# Substitutions in a minibinder against Prp protease

The target is the ribosomal processing cysteine protease Prp from Paenibacillus.

Target sequence: MITVTFVRSAANRRIVSFAVSGHADYAKRGRDIVCAGVSAVTVGTVNAIEAVAGVALPASMRDGWVQSDIPTQADPSVDERVQLLLEGMAVMIDTIQQSYGKYVAIQEQLVE

Starting binder sequence: SSRIRFALLGKNAEEGREEFESAFRFFLEDLAENPEKYPPRLAAVLFAGFAALFPEIAEKQREPFREFLRTGRFRLRN

A model of the two together, with the target as the first chain:
């Protein structure tokens, strides 16, 4: 199973971090479109935030795991663009999960 | 940034890139052979995610993919 966790502010529901971990085990490596699809959406969103919003996230990763904190941007309009792209990532992962719910878990955590 | 792009699937960035590319090519082949497996929203999400990592592959398949969204049939371009 691949697990996608969004950590949100309890006060305003802003995404403050995310993590993607595990393996879908839908098919063999190179044919596991579920695992690769979730990973591609995640990495693609990090790249899009950098290219379109101009924000280099402090993302870190190792085999079967990726995580990033989402620092609040000084310019509120830039922060809103980053959040919009992350909400888009959440919707895209939900779309994959709806078709492959045995292989994808989505978790939400609230922090004060 | 390029190091982060591919490490999620493999032991290192190069192995991860190969796994992503292989999965994208398999998805396109499977979409062509078994289009009924892929509701349009799912196919769009998968294509968009992979296209962000492999724009050169996606460019070749953009028009066939547009036709798939319109008609339900994907004709893989070689």
């Amino acid at each position: 199973m691949i697990t996608v966790t969004f950590v949100r502010s309890a006060a305003n529901r802003r995404i403050v971090s995310f993590a993607v971990s595990g393996h879908a085990d839908y098919a063999k490596r190179g044919r596991d479109i579920v695992c690769a699809g979730v990973s591609a959406v995640t990495v693609g969103t990090v790249n899009a935030i950098e290219a379109v919003a101009g924000v280099a996230l402090p993302a870190s990763m190792r085999d079967g795991w990726v995580q990033s904190d989402i620092p609040t941007q000084a310019d509120p309009s830039v922060d809103e663009r980053v959040q919009l792209l992350l909400e888009g990532m959440a919707v895209m992962i939900d779309t994959i999960q709806q078709s492959y719910g045995k292989y994808v878990a989505i978790q939400e955590q609230l922090v004060e | 940034s390029s190091r982060i792009r591919f490490a999620l699937l493999g032991k290192n960035a190069e192995e991860g890139r190969e796994e992503f590319e292989s999965a994208f090519r398999f998805f396109l082949e499977d979409l062509a052979e078994n289009p009924e497996k892929y509701p349009p929203r799912l196919a769009a999400v998968l294509f968009a995610g992979f296209a962000a990592l492999f724009p050169e592959i996606a460019e070749k398949q953009r028009e066939p993919f547009r036709e798939f969204l319109r008609t339900g049939r994907f004709r893989l371009r070689n």

All structures and outcomes below are computed predictions, and none has been checked by experiment.

## Round 1: p.Ala7Phe

With p.Ala7Phe, the binder ranks about the same as the starting design, so Ala7 stays. This loop alanine rests against target Met61. Phenylalanine also reaches target Ser39, Trp65 and Val66, while binder Phe50 loses target Gly37. The broader contact brings no net benefit.

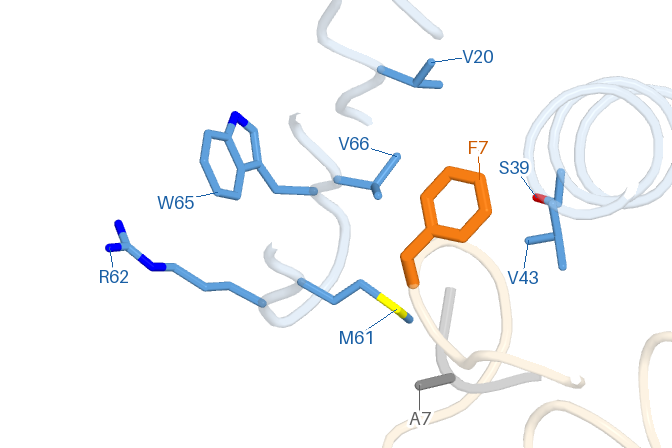
p.Ala7Phe, with the old binder overlaid on the new pose, the old side chain gray, the new one orange, and target residues including Ser39, Met61, Trp65 and Val66 blue. Here and below, any dashes link polar atoms that lie close in one sampled model; the text follows the consensus of the predictions, so the two can differ.

## Round 2: p.Leu42Val

The substitution p.Leu42Val is computed to be neutral and is not kept. In binder helix 2, Leu42 lies against target Ile96, Ser99 and Tyr100. The shorter valine retains only Ser99, while binder Phe27 picks up target Ile33, which may offset the loss.

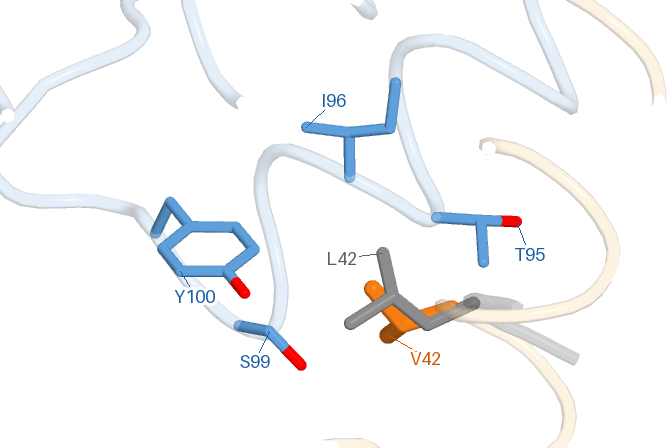
p.Leu42Val beside target Thr95, Ile96, Ser99 and Tyr100.

## Round 3: p.Glu19Asn

The ranking hardly moves with p.Glu19Asn, so Glu19 remains. This glutamate in binder helix 1 leans on target Arg29, whereas the shorter, uncharged asparagine only grazes Arg29 and Gly30. Binder Phe50 also loses target Gly37.

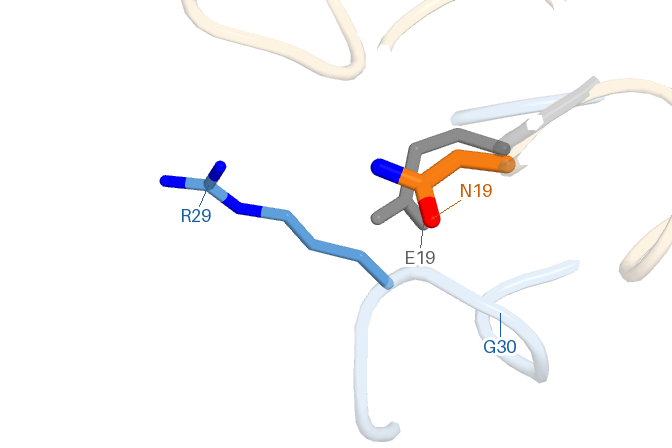
p.Glu19Asn near target Arg29 and Gly30.

## Round 4: p.Leu46Met

The p.Leu46Met variant comes out level with the starting design and is set aside. Leu46, in binder helix 2, contacts target Ile96. Flexible methionine keeps that contact and extends to target Ile33 and Gly37, but the added reach earns nothing in the prediction.

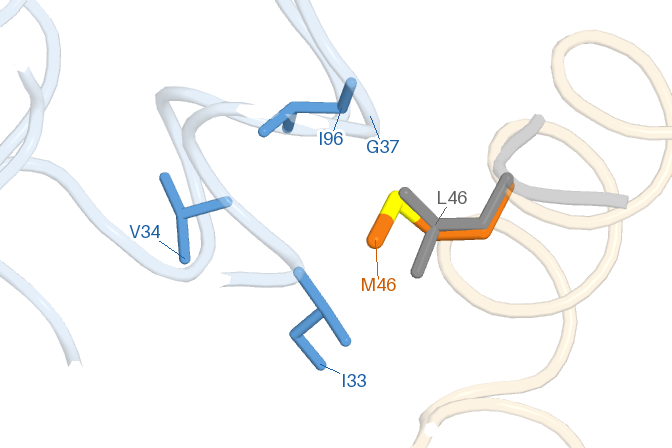
p.Leu46Met among target Ile33, Val34, Gly37 and Ile96.

## Round 5: p.Leu53Phe

The substitution p.Leu53Phe ranks better, giving a new best design so far. From binder helix 2, leucine touches Ala40 and Val43 on a target helix, and phenylalanine covers Gly44 as well. Glycine has no side chain, so it leaves a shallow spot that plausibly suits a flat aromatic ring. The gain comes even though binder Phe50 loses target Gly37 and Ala40.

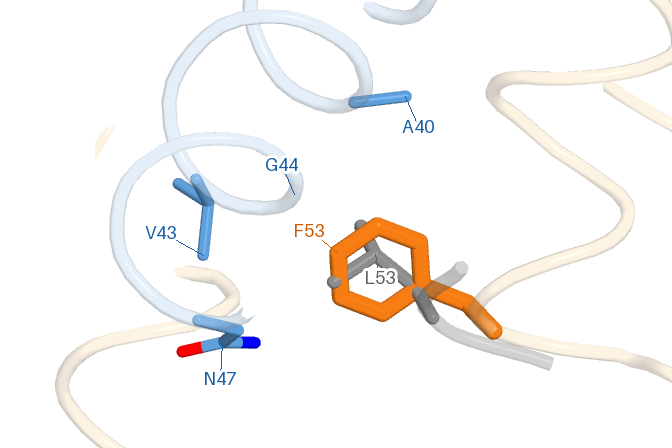
p.Leu53Phe with target Ala40, Val43, Gly44 and Asn47.

## Round 6: p.Glu19Asn

Repeated with Phe53 in place, p.Glu19Asn again makes no real difference and is dropped. The binder's glutamate contacts target Arg29, and this time asparagine settles against both Arg29 and Gly30. A negative charge here appears dispensable in either background.

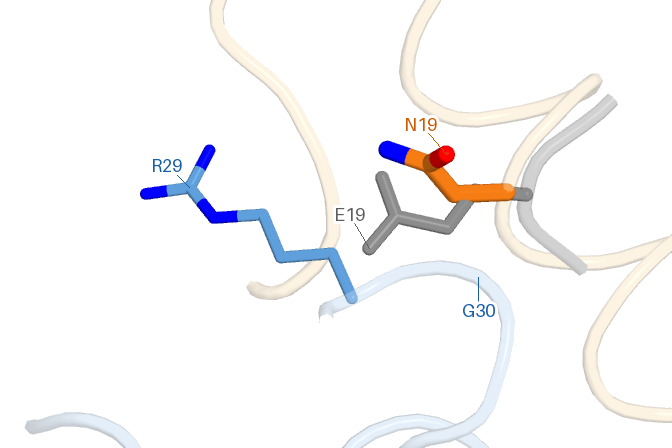
p.Glu19Asn alongside target Arg29 and Gly30.

## Round 7: p.Phe20Leu

The p.Phe20Leu variant comes out ahead in the prediction, so Leu20 joins Phe53 in the best design so far. In binder helix 1, Phe20 touches target Ala36 and Ala40. Leucine keeps only Ala36, while binder Leu9 gains target Ser39. One reading is that a smaller hydrophobic side chain lets the nearby binder loop fit more closely against the target helix, although the contacts do not establish that.

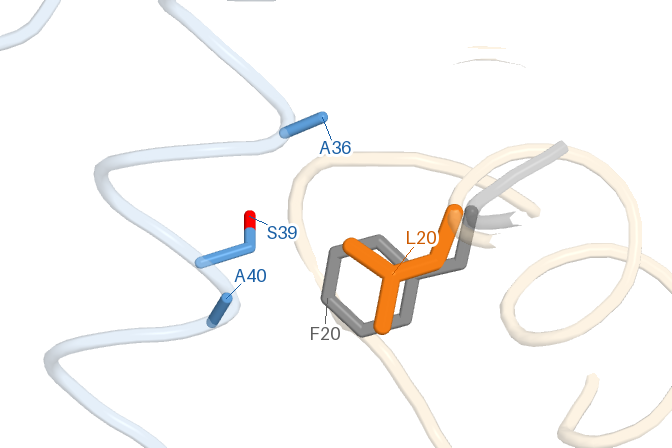
p.Phe20Leu facing target Ala36, Ser39 and Ala40.

## Round 8: p.Arg3Thr

Against the best design so far, p.Arg3Thr ranks about the same and is not adopted. Arg3, in the binder's N-terminal loop, only brushes target Glu50 and Met61, and threonine makes no lasting contact. There is probably little interaction to lose.

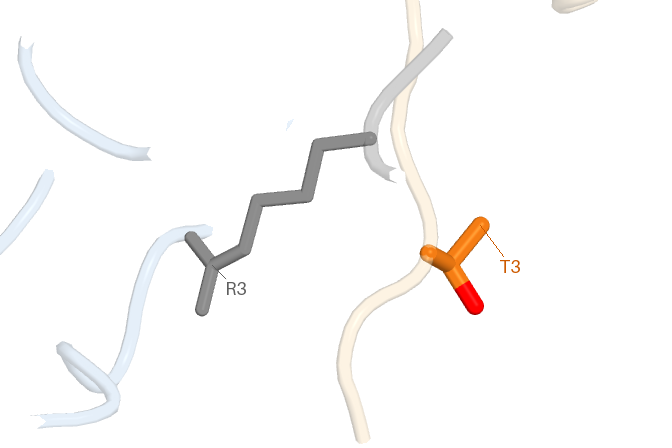
p.Arg3Thr, with the old binder overlaid on the new pose and no target residue near enough to draw.

## Round 9: p.Arg3Leu

At the same position, p.Arg3Leu is also computed to be neutral, leaving Arg3 in place. Leucine trades arginine's glancing contacts with target Glu50 and Met61 for hydrophobic contact with target Val46. Binder Glu19 also gains a hydrogen bond to the backbone of target Gly30. The contacts do not explain why these additions fail to help.

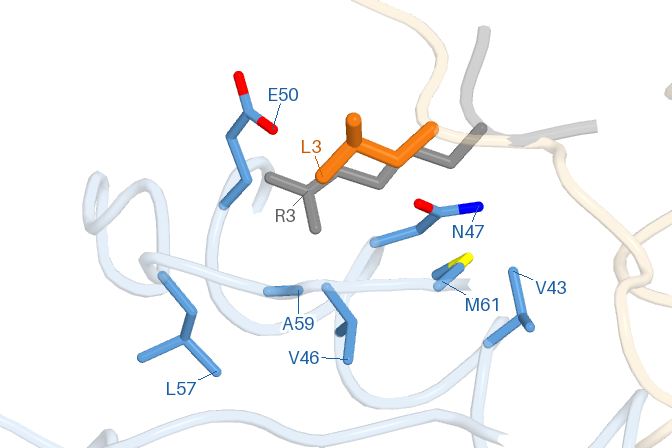
p.Arg3Leu with nearby target residues including Val46, Glu50 and Met61.

## Round 10: p.Phe27Trp

The prediction puts p.Phe27Trp on a par with the best design so far, and Phe27 stays. In binder helix 1, phenylalanine just skims target Ile33, while the larger tryptophan sits firmly against it. Losses elsewhere may cancel that gain: binder Phe26 leaves Ile33, binder Leu46 leaves target Ile96, and binder Glu15 loses its salt bridge to target Arg29.

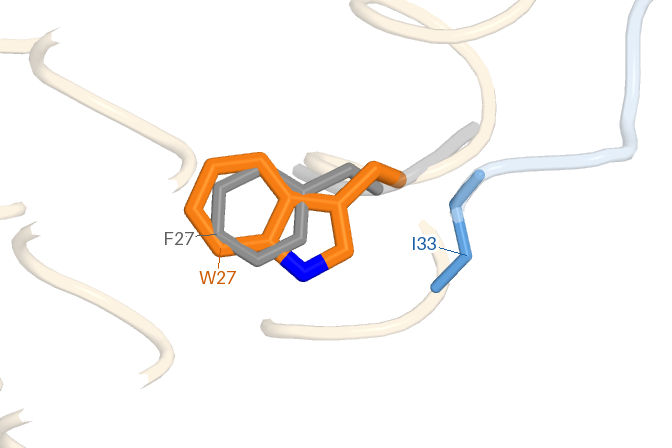
p.Phe27Trp next to target Ile33.

## Round 11: p.Ala23Met

The substitution p.Ala23Met is computed to be strongly unfavorable and is rejected. Ala23, in binder helix 1, sits close enough to target Gly30 for a hydrogen bond between their backbones. Methionine instead presses against target Gly30, Arg31, Ile33 and Ala36, and binder Phe50 gains Ile33.

Meanwhile, binder Ser22 loses both its packing against Gly30 and its hydrogen bond to that residue's backbone, and the salt bridge from binder Glu15 to target Arg29 disappears. The likely explanation is that the longer side chain wedges the helix away from the target loop, disrupting bonds that need a close approach.

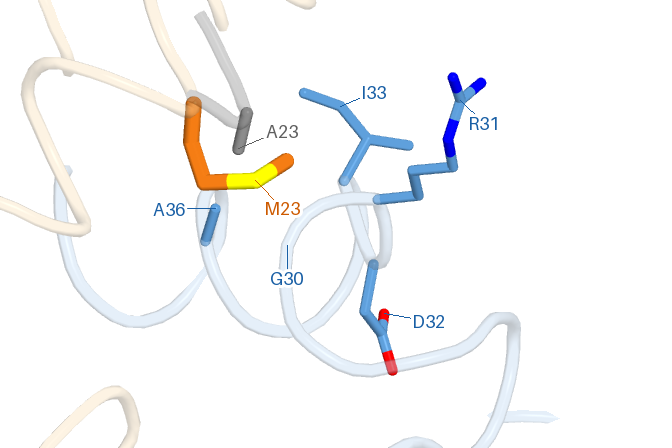
p.Ala23Met amid target Gly30, Arg31, Asp32, Ile33 and Ala36.

## Round 12: p.Arg5Gln

With p.Arg5Gln, the ranking is essentially unchanged, so Arg5 is retained. This binder loop arginine makes only faint contact with target Val43, Met61 and Asp63, and glutamine has no steady partner. Binder Arg3 gains target Asn47, while binder Glu15 loses its salt bridge to target Arg29. Losing that bridge is thus unlikely to explain round 11 by itself.

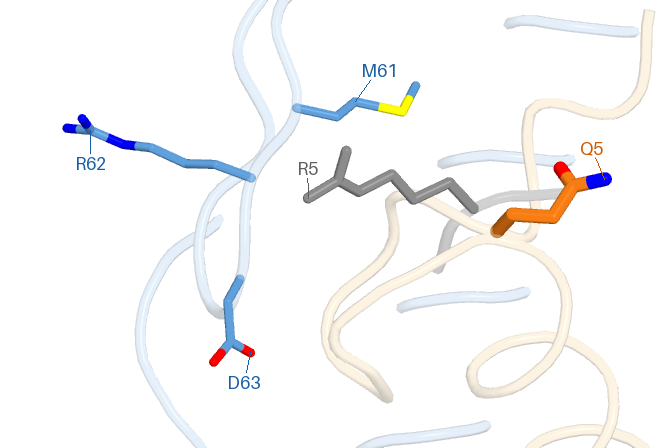
p.Arg5Gln near target Met61, Arg62 and Asp63.

## Round 13: p.Leu8Phe

The p.Leu8Phe variant comes out neither ahead nor behind and is not carried forward. In the binder loop, Leu8 contacts target Ser39 and Gly64, and its backbone hydrogen-bonds to target His23. Phenylalanine lies against target Cys35 and Ser39 without that bond, suggesting that the loop has more than one acceptable arrangement.

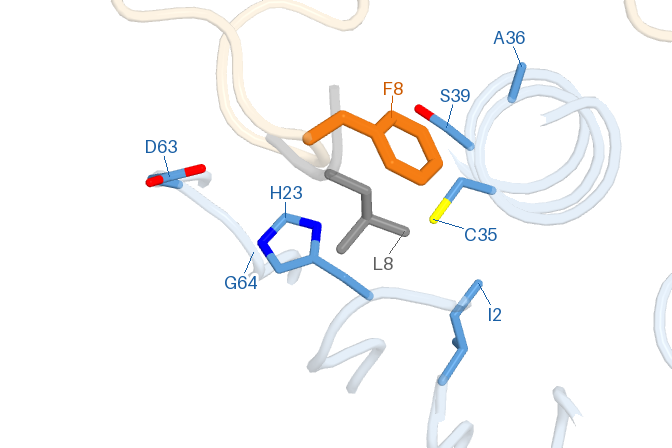
p.Leu8Phe with surrounding target residues including His23, Cys35, Ser39 and Gly64.

## Round 14: p.Phe26Tyr

No appreciable change in rank follows p.Phe26Tyr, and Phe26 stays. From binder helix 1, either ring rests against target Arg31 and Ile33. The added hydroxyl makes no new predicted bond to the target, consistent with the neutral outcome.

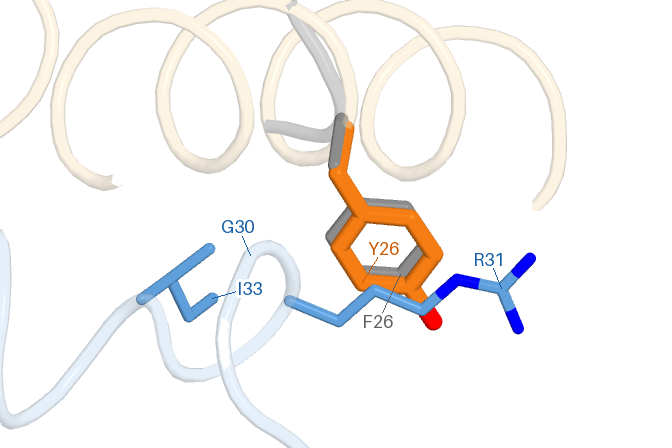
p.Phe26Tyr beside target Gly30, Arg31 and Ile33.

## Round 15: p.Phe53Ile

The substitution p.Phe53Ile ranks worse, so the binder keeps Phe53. Where the ring spans target Ala40, Val43 and Gly44, isoleucine reaches only Val43. Binder Leu8 gains target Trp65 and Val66 without making up the difference. Together with round 5, this suggests that the patch favors a broad, flat side chain over a branched aliphatic one.

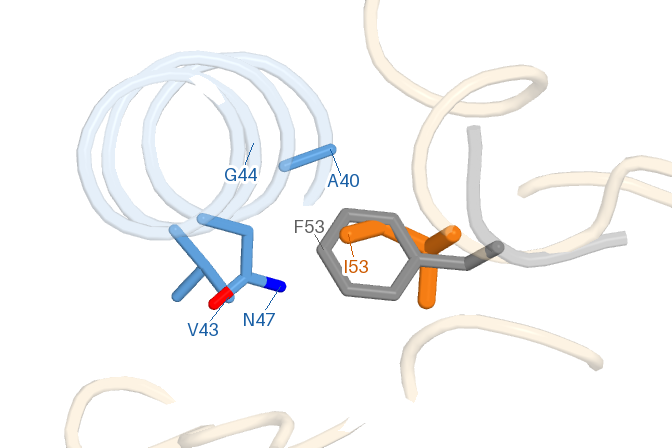
p.Phe53Ile with target Ala40, Val43, Gly44 and Asn47.

## Round 16: p.Phe26Val

The p.Phe26Val variant roughly ties with the best design so far and is not kept. Valine preserves the ring's contacts with target Arg31 and Ile33, so aromaticity seems unnecessary here. Binder Glu15 loses its salt bridge to target Arg29 and binder Leu42 loses target Ser99, with no evident net cost.

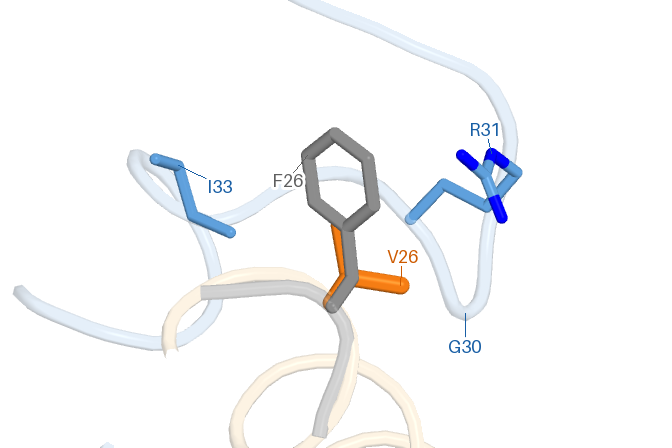
p.Phe26Val beside target Gly30, Arg31 and Ile33.

## The final design: p.Phe20Leu/p.Leu53Phe

The best design overall carries p.Phe20Leu/p.Leu53Phe. It ranks far better than the starting design, and its interface is predicted with confidence.

Final binder sequence: SSRIRFALLGKNAEEGREELESAFRFFLEDLAENPEKYPPRLAAVLFAGFAAFFPEIAEKQREPFREFLRTGRFRLRN

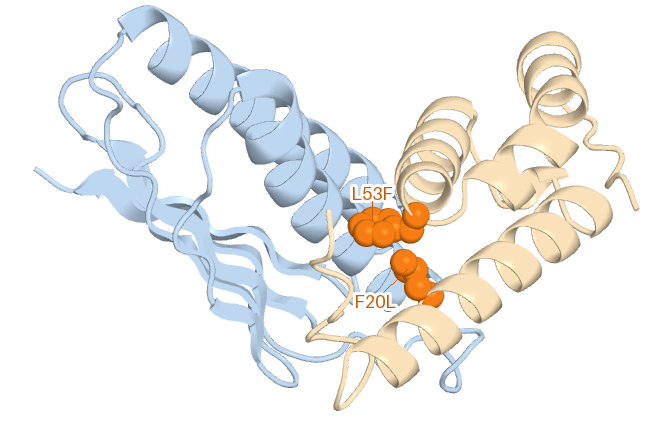
The whole final complex, with the target pale blue, the binder pale orange and the p.Phe20Leu/p.Leu53Phe side chains as orange spheres.

## What Prp wants from a binder

The predictions favor side chains sized to fit the target helix around Ala36 to Gly44 and the loop before it. At binder position 53, they prefer phenylalanine, lying across target Ala40, Val43 and Gly44, to leucine or isoleucine. At binder position 20, facing target Ala36, they prefer leucine to phenylalanine. At binder position 23, they strongly prefer alanine to methionine, probably because a small residue lets it and binder Ser22 hydrogen-bond to target Gly30.

The rest of the modelled interface is largely hydrophobic. Binder residues 6 to 9 contact the target around Ser39, Met61 and Gly64, binder Phe26 and Tyr38 meet target Ile33, and binder Leu42, Val45 and Leu46 gather around target Ile96. The substitutions tried at binder positions 3, 5, 7, 8, 19, 26, 27, 42 and 46 are tolerated without benefit.

The predictions argue against adding bulk at position 23, giving up the ring at position 53, or judging a substitution only by how much more of the target it touches.